A phenylalanine on a short helix marked one edge of the site, beside a largely hydrophobic patch of strands and loops with a polar rim. The target was a peptidase S24/S26A/S26B/S26C domain-containing protein from Burkholderiales, and the binder was a 63-residue, three-helix minibinder that made most of its contacts through helix 3. All structures and binding effects described here were computed, not measured.

Target sequence: MVFKHMEAVPMLNKYEGLNLPIVQACQNAANSVPVIDLKFAAKQFSNYQQADTFDHVVLPAHLHASEGYFVARVEGDSMNKRIPPGAWCLFHFNPQGTRNGKIVVVQHRRISDPELGGQYTIKRYKSEKHFGENGVVNSVIVLKPESTNDKHEAIVLSAEDADEMLVVAEFLTVI

Starting binder: MSIFDRAERLFASSSNPLFRRLLRQFRRIRRNGGSREDIQQIQFLYILALAYEAAQRRRRRRR

A model of the two together, with the target as the first chain:
């Protein structure tokens, strides 16, 4: 599919680098998941009227589509030790189990990540226990970059901030 | 019917526990919020809910 567009006018290809079949939702292709441009929510919300608005991508044979899986492009370099900038990645909505040690998509009012459109960030989730006076245990959430670029800083969330945090998805793999 | 009413029904109809938490947050923001940031958050959460519904095609194909 991508190769069919090489003969066209050199326009922006929103699926550049995604070397897998792109299909429409109505085709109900086997082993396919929706493709989501997470930055798009900040710019053109009204274009998303129904669930069948999303194009789908057919996953490679070694990966198996499941409920809650989706593909999105990760721009920026805050996780570039694990996720090359511009890579297409498989994600899982509402992952099961603990979040500690997982790479997650997080939304919080006070978190702005311009490279990702300002609505969310992607970081390694770490839950740390801090001992206060007389053995009182406080949980702190630390969202850590994994980047060769030292400009990226960890985000530390107090218990009060964590109540407003949404962990929306877990990163599974680069595709 | 508004896109926001549709989103609320989508969140409410899901059996996914994450979406129950999203529904509480969505309702709080919708009723109490009005800032640009709150509206952008609702718009973002709505897109995620639609994407999640799109990813549920196994239920639609079991016939």
């Amino acid at each position: 599919m991508v190769f069919k567009h090489m003969e066209a006018v050199p326009m922006l290809n929103k699926y550049e680098g995604l070397n897998l079949p792109i299909v429409q939702a109505c085709q109900n292709a086997a082993n396919s998941v929706p493709v989501i441009d997470l930055k798009f929510a900040a710019k053109q919300f009204s274009n998303y009227q129904q669930a069948d608005t999303f194009d789908h991508v057919v996953l490679p044979a070694h990966l198996h589509a499941s409920e809650g899986y989706f593909v999105a492009r990760v721009e920026g370099d805050s996780m570039n030790k694990r996720i090359p900038p511009g890579a297409w990645c498989l994600f899982h909505f509402n992952p099961q189990g603990t979040r500690n040690g997982k790479i997650v998509v997080v939304q919080h009012r006070r978190i702005s990540d311009p490279e990702l459109g300002g609505q969310y960030t992607i970081k390694r989730y770490k839950s740390e226990k801090h001992f206060g006076e007389n053995g009182v245990v406080n949980s702190v959430i630390v969202l850590k970059p994994e980047s060769t670029n030292d400009k990226h800083e960890a985000i530390v969330l107090s218990a009060e901030d964590a109540d407003e945090m949404l962990v929306v998805a877990e990163f599974l793999t680069v595709i | 019917m508004s896109i926001f009413d549709r989103a609320e029904r989508l969140f409410a109809s899901s059996s996914n526990p994450l979406f129950r938490r999203l529904l509480r947050q969505f309702r709080r923001i919708r009723r109490n919020g009005g800032s640009r940031e709150d509206i952008q958050q609702i718009q973002f959460l709505y897109i995620l809910a639609l994407a999640y519904e799109a990813a549920q095609r196994r239920r639609r194909r079991r016939r």

The first mutant carried L50V, shortening a helix 3 leucine that lay against the target's Y48, Q50, A51 and F54. With this replacement, binding was predicted to weaken. The complex could no longer be modelled reliably; valine probably lacked the reach to cover that patch, and its branched β-carbon suits a helix less well.

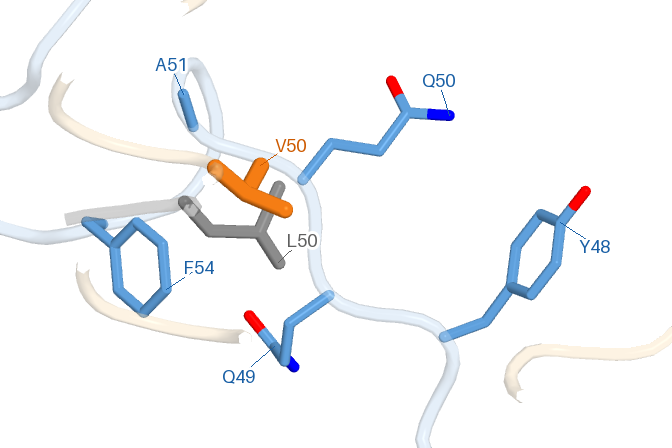
L50V beside target Y48, Q50, A51 and F54, with the old side chain in gray, the new one in orange and target residues in blue. In every panel, a dashed line is a polar contact in that particular model; only those that persist from model to model count as bonds in the text.

Next came R21F, F44E and A51M. Binder R21 had sat near the like-charged target R99, F44 among target L38, A41, Q107, Q119 and Y120, and binder A51 against target I36, F54 and F93. The predicted effect, relative to the starting design, was to reduce binding. No dependable pose emerged. Burying a carboxylate at 44 or crowding the space at 51 could each have explained that.

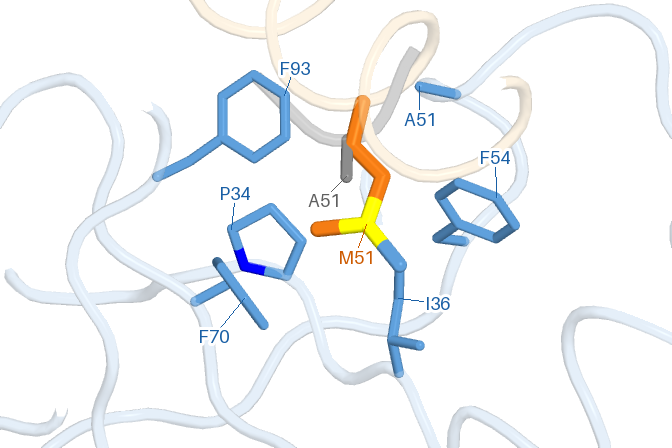
Binder A51M with target P34, I36, F54, F70 and F93.

I3L and L22Y altered binder residues that touched target F45 and L166, respectively. In predicted binding, the pair made the binder superior to the starting design, and it became the current lead. Both new side chains kept the same partners, and binder N16 lost its hydrogen bond to target N94, so the contacts did not explain the gain.

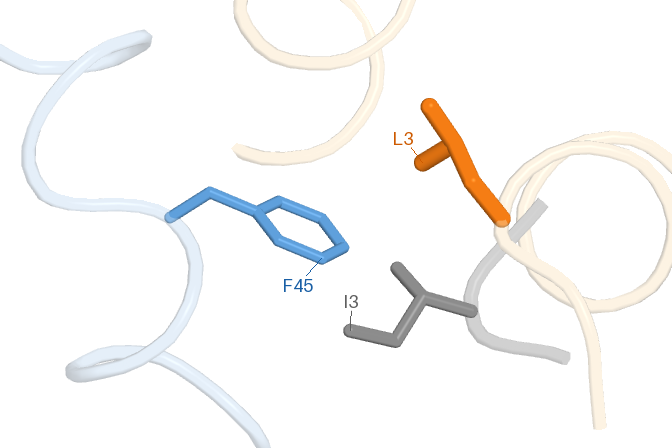
I3L next to target F45, with the old binder superposed on the new pose.

Q43G and I47T replaced a glutamine resting on target A42 and F45 and an isoleucine seated among target A41, F45, Y48 and F54. Once they were introduced, modelled binding weakened sharply. Glycine only grazed the target, and threonine kept A41 and F54 but lost F45 and Y48. Uncovering those rings was the likely cost, perhaps compounded by glycine loosening the helix.

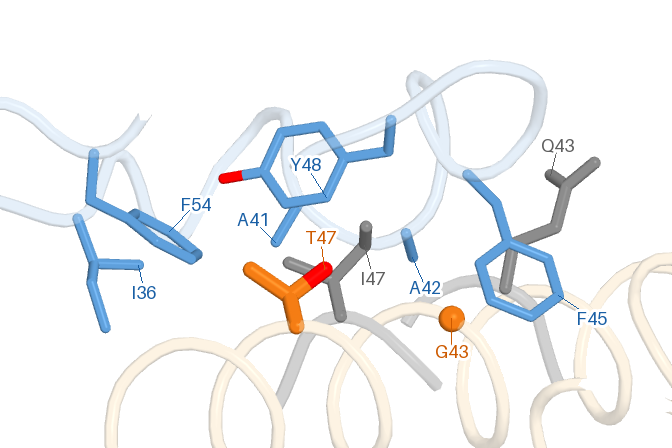
I47T and Q43G with target A41, A42, F45, Y48 and F54.

Another mutant combined Q41M, Q43E and R57K. Binder Q41 had hydrogen-bonded to target Q107 and Q119, Q43 had lain on A42 and F45, and R57 had just brushed target A51. The computed effect was to reduce binding relative to the current lead. M41 still touched Q107 but made neither bond, E43 kept its partners, and K57 found no lasting contact. Binder F44 also left Q107 and Q119, suggesting a looser fit at those two glutamines.

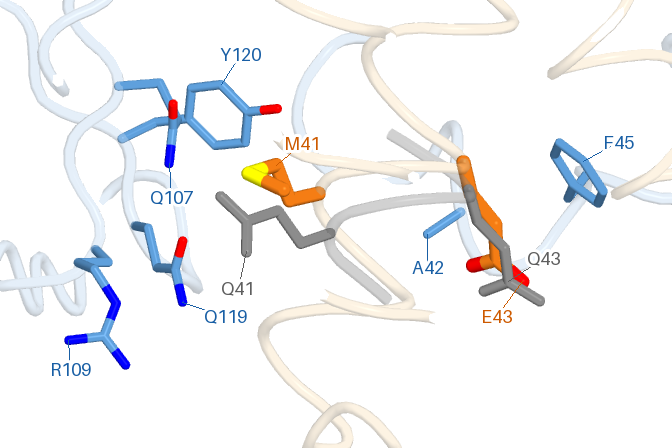
Q41M and Q43E with target A42, F45, Q107 and Q119.

Q41E put a charge on that same hydrogen-bonding position, while A55W enlarged an alanine that touched target P34 and G68. Together they left the binder far inferior to the current lead in predicted binding. With no trustworthy model of the complex, the loss could not be assigned to either replacement.

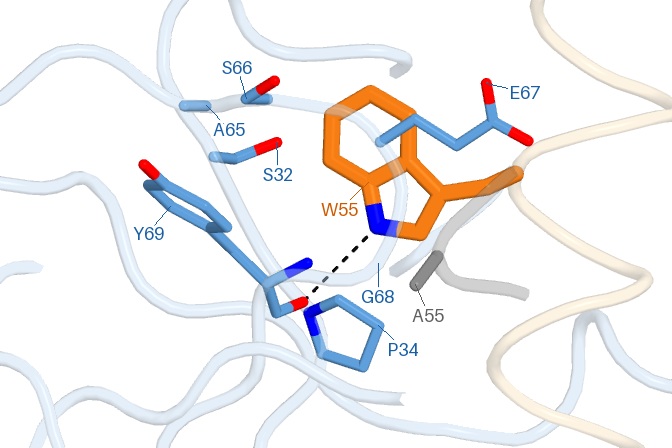
A55W with target P34, S66, E67, G68 and Y69.

R6H, L50W and R57W followed. Binder R6 had no stable partner and R57 only skimmed target A51, whereas L50 sat on target Y48, Q50 and F54. With all three in place, binding was expected to weaken greatly, and no convincing pose was found. Taken with L50V, this hinted that position 50 needed something of leucine's size and shape, although tryptophan was not tested there alone.

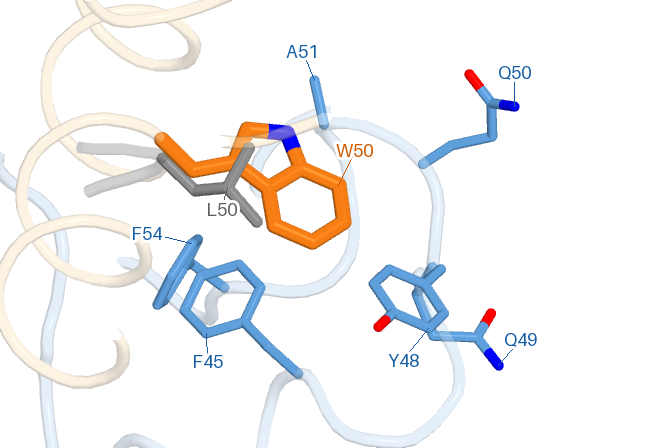
L50W with target F45, Y48, Q50 and F54.

L18D was then paired with Q41E. Binder L18 had lightly touched target F93, L166 and V167, and Q41 had bonded to Q107 and Q119. What this did to predicted binding was to reduce it severely. D18 formed a salt bridge with target R99, but E41 touched Q107 without the hydrogen bonds, and binder F44 again lost Q107 and Q119. The new ion pair apparently could not offset the disruption around position 41.

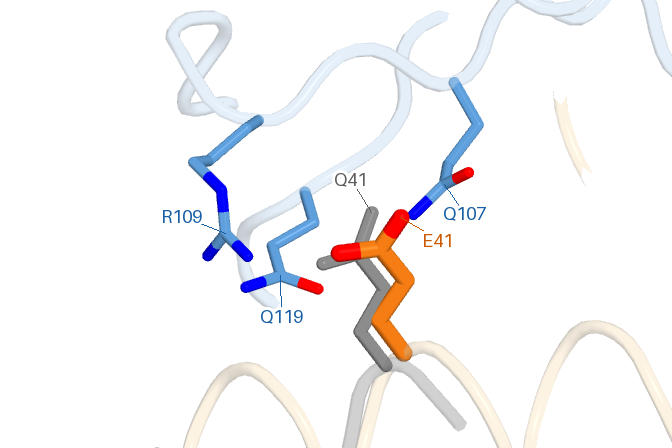
Q41E with target Q107, R109 and Q119.

R57V, on its own, replaced the arginine that grazed target A51. In modelled binding it made the binder superior to the current lead, and it was carried forward. Valine itself only brushed target H56. Elsewhere, binder P17 and N32 gained contacts with target P95 and R109, while binder R21 and Q41 each gave up an interaction. A small shift of the whole binder may have mattered, since the local contacts explained little.

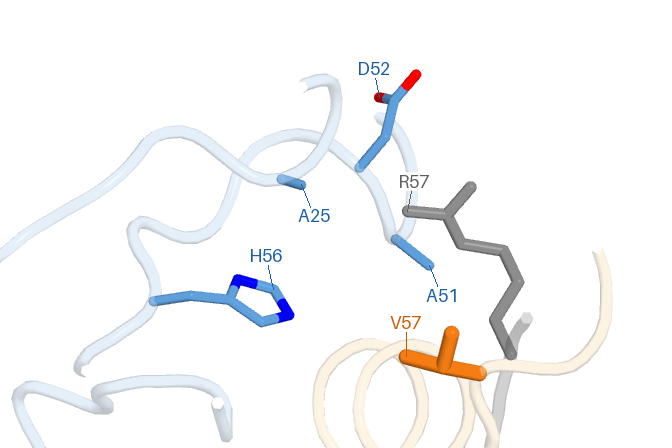
R57V with target A25, A51, D52 and H56.

Q40E, A54S and A55W came together. Binder Q40 had hydrogen-bonded to target Q119, A54 had touched target P34 and A51, and A55 had met P34 and G68. With these replacements, binding was predicted to improve, and the mutant became the current lead. W55 spread across target V33, P34 and S66 through Y69, hydrogen-bonding to the Y69 backbone. S54 bonded to target H56, E40 stayed against Q119 without its bond, and binder Q41 gained a bond to the target's G118 backbone. The broad indole contact and the serine hydroxyl were plausible contributors, though neither was isolated. Since tryptophan fitted here, Q41E became the likelier culprit in the earlier A55W mutant.

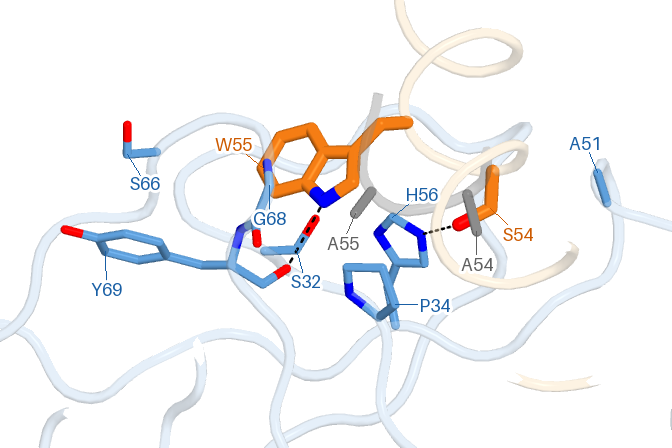
A55W and A54S with target P34, A51, H56, S66, G68 and Y69.

R36E and R58L removed two binder arginines. R36 had no regular partner, while R58 hydrogen-bonded to target N28, A29 and S32. Their predicted effect was to lower binding relative to the current lead. E36 remained out of contact, and L58 rested on target A25 with none of those bonds. This part of the rim seemed to prefer a long hydrogen-bond donor.

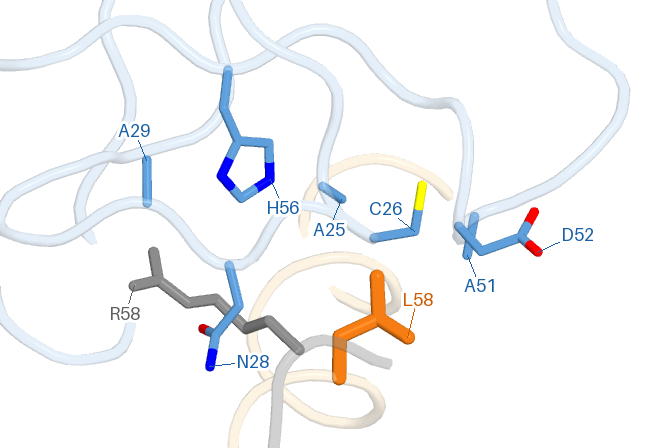
R58L with target A25, C26, N28 and A29.

L18P changed a helix 2 leucine that now lay against target F93. In computed binding, it made the binder inferior to the current lead. Proline touched target N94 instead, and binder Q25 and F44 lost target L166 and V168, respectively. Giving up the aromatic contact, or a slight repositioning of helix 2, may have been responsible.

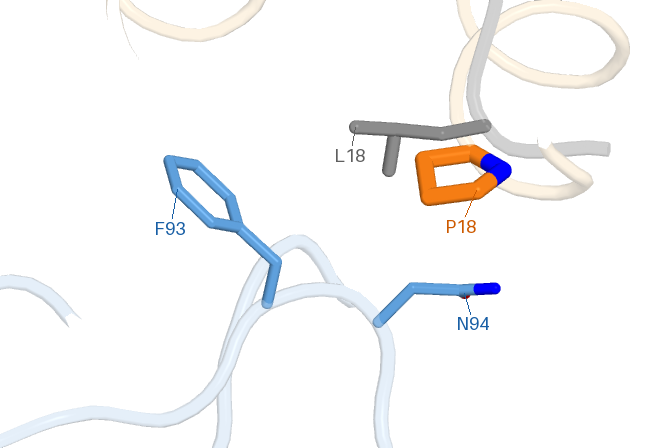
L18P with target F93 and N94.

R6E, F26V and I42L were tried next. Binder R6 had skimmed target F45, Y48 and Q49, and the other two had no persistent target contact. Once they were introduced, predicted binding fell steeply. E6 only grazed Y48, and V26 and L42 stayed off the target, yet binder Q25, R28 and N32 lost contacts with target L166, D163 and R109. Altered packing within the binder may have displaced helix 2, although the charge reversal could also have counted.

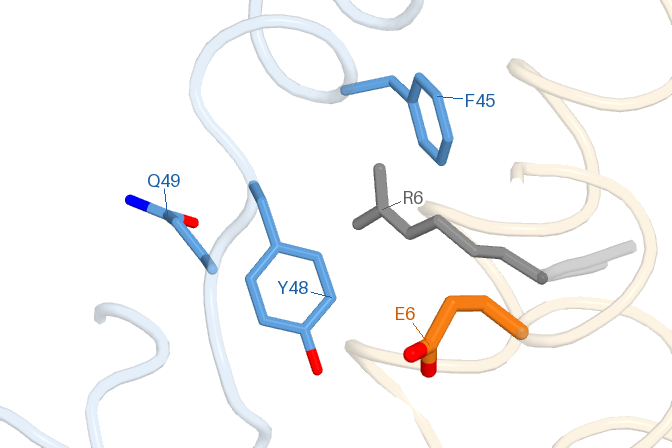
R6E with target F45, Y48 and Q49.

In the E37Y, Y46K and Q56M mutant, the old glutamate had lacked a steady partner, the tyrosine had leaned on target F45, and the glutamine had hydrogen-bonded to target E67. The modelled effect was a large reduction in binding. No reliable complex was obtained, so the loss of the aromatic contact, the loss of the bond and the added bulk at 37 all remained possible causes.

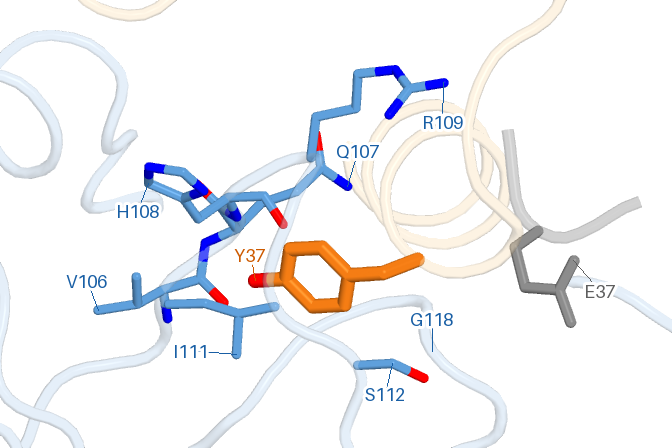
E37Y near target Q107, H108, R109 and I111, with the mutant superposed on the earlier design's pose.

R24Y, Q41Y and Y52L came next. Binder R24 had no lasting contact, Q41 engaged target Q107, G118 and Q119, and Y52 lay on F93. In predicted binding, the set made the binder far inferior to the current lead. Y24 stayed free, L52 kept F93, and Y41 touched both glutamines without hydrogen bonds, while helix 2 lost contacts with target L166 and D163. Like methionine and glutamate, tyrosine seemed unable to do glutamine's polar job.

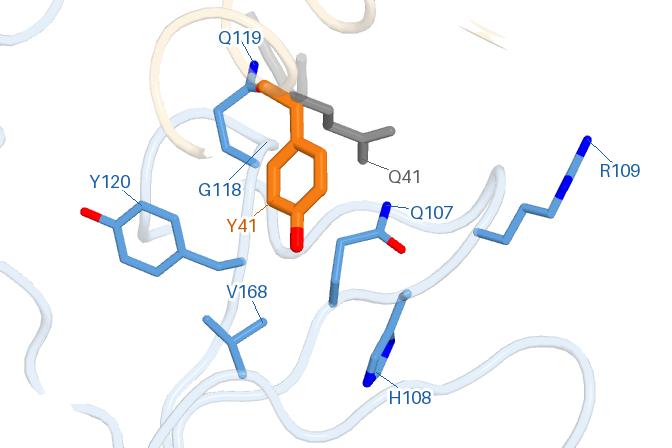
Q41Y with target Q107, G118, Q119 and Y120.

Q25R and I29Y altered helix 2, where Q25 rested on target L166 and I29 brushed Q107 and R109. With this pair, binding was expected to weaken. R25 kept L166 and bonded to the target's E164 backbone, but Y29 found no stable partner. Binder R28 lost its bond to the D163 backbone and sat near target R109, so charge repulsion may have contributed.

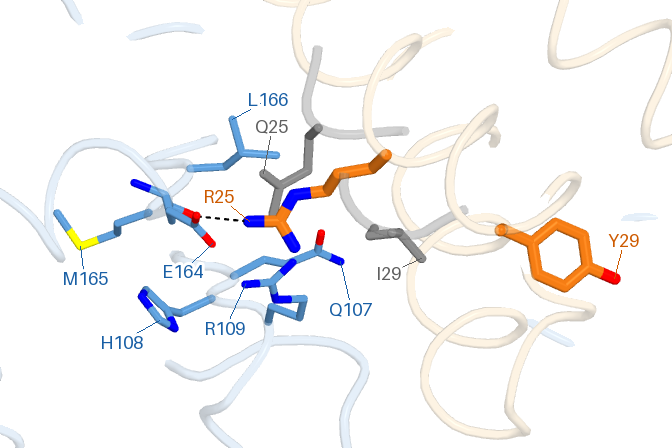
Q25R and I29Y with target Q107, R109, E164 and L166.

R6D, E40D and V57I replaced the arginine that skimmed target F45, Y48 and Q49, the glutamate on Q119, and the valine now touching target A51 and D52. What they did to computed binding was to reduce it greatly. D40 and I57 kept their partners, D6 had none, and binder Q41, I47 and L48 lost contacts with target G118, I36 and F70 as others formed. These shifts hardly explained so large a drop, though the positive charge at 6 may have mattered.

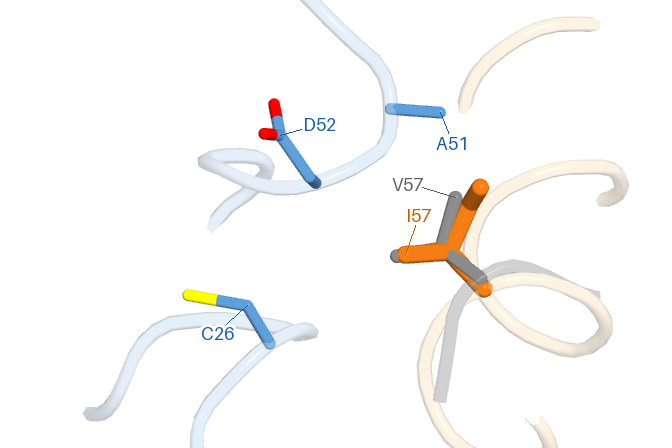
V57I with target C26, A51 and D52.

The best design overall carried I3L, L22Y, Q40E, A54S, A55W and R57V. It was predicted to bind far better than the start, with a confidently modelled interface.

Its sequence: MSLFDRAERLFASSSNPLFRRYLRQFRRIRRNGGSREDIEQIQFLYILALAYESWQVRRRRRR

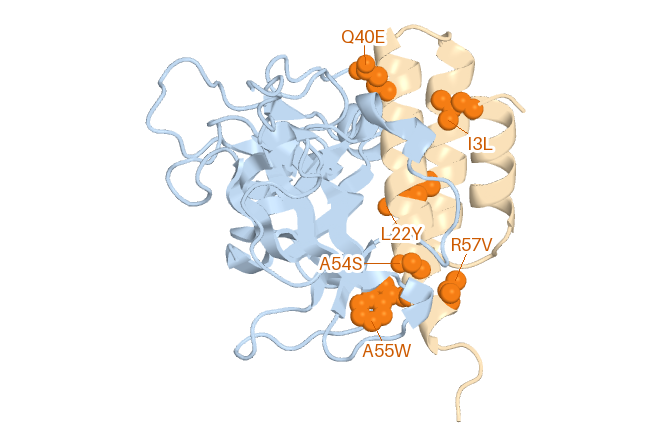
The whole final complex, with the target in pale blue, the binder in pale orange and side chains that differ from the start as orange spheres.

The predictions favored a closely fitted hydrophobic face on helix 3: an aromatic F44 against target L38, Y120 and V168, aliphatic I47 and L50 against target Y48 and F54, L48 on target F70 and F93, and a small residue at binder position 51. Toward the helix's end, the favored combination had serine at 54 bonding to target H56, tryptophan at 55 across the loop before target Y69, valine rather than arginine at 57, and arginine at 58 reaching target N28 and S32.

At the other end, the models favored a hydrogen-bonding glutamine at 41 beside target Q107 and G118, with binder D38 and R28 forming salt bridges to target R109 and D163. On helix 2 they favored leucine at 18 and side chains covering target L166. They argued against shortening L50 or putting proline at 18. Less certainly, because those replacements came in groups, they also argued against making the hydrophobic face polar, replacing Q41 or R6, and disturbing the binder's own packing.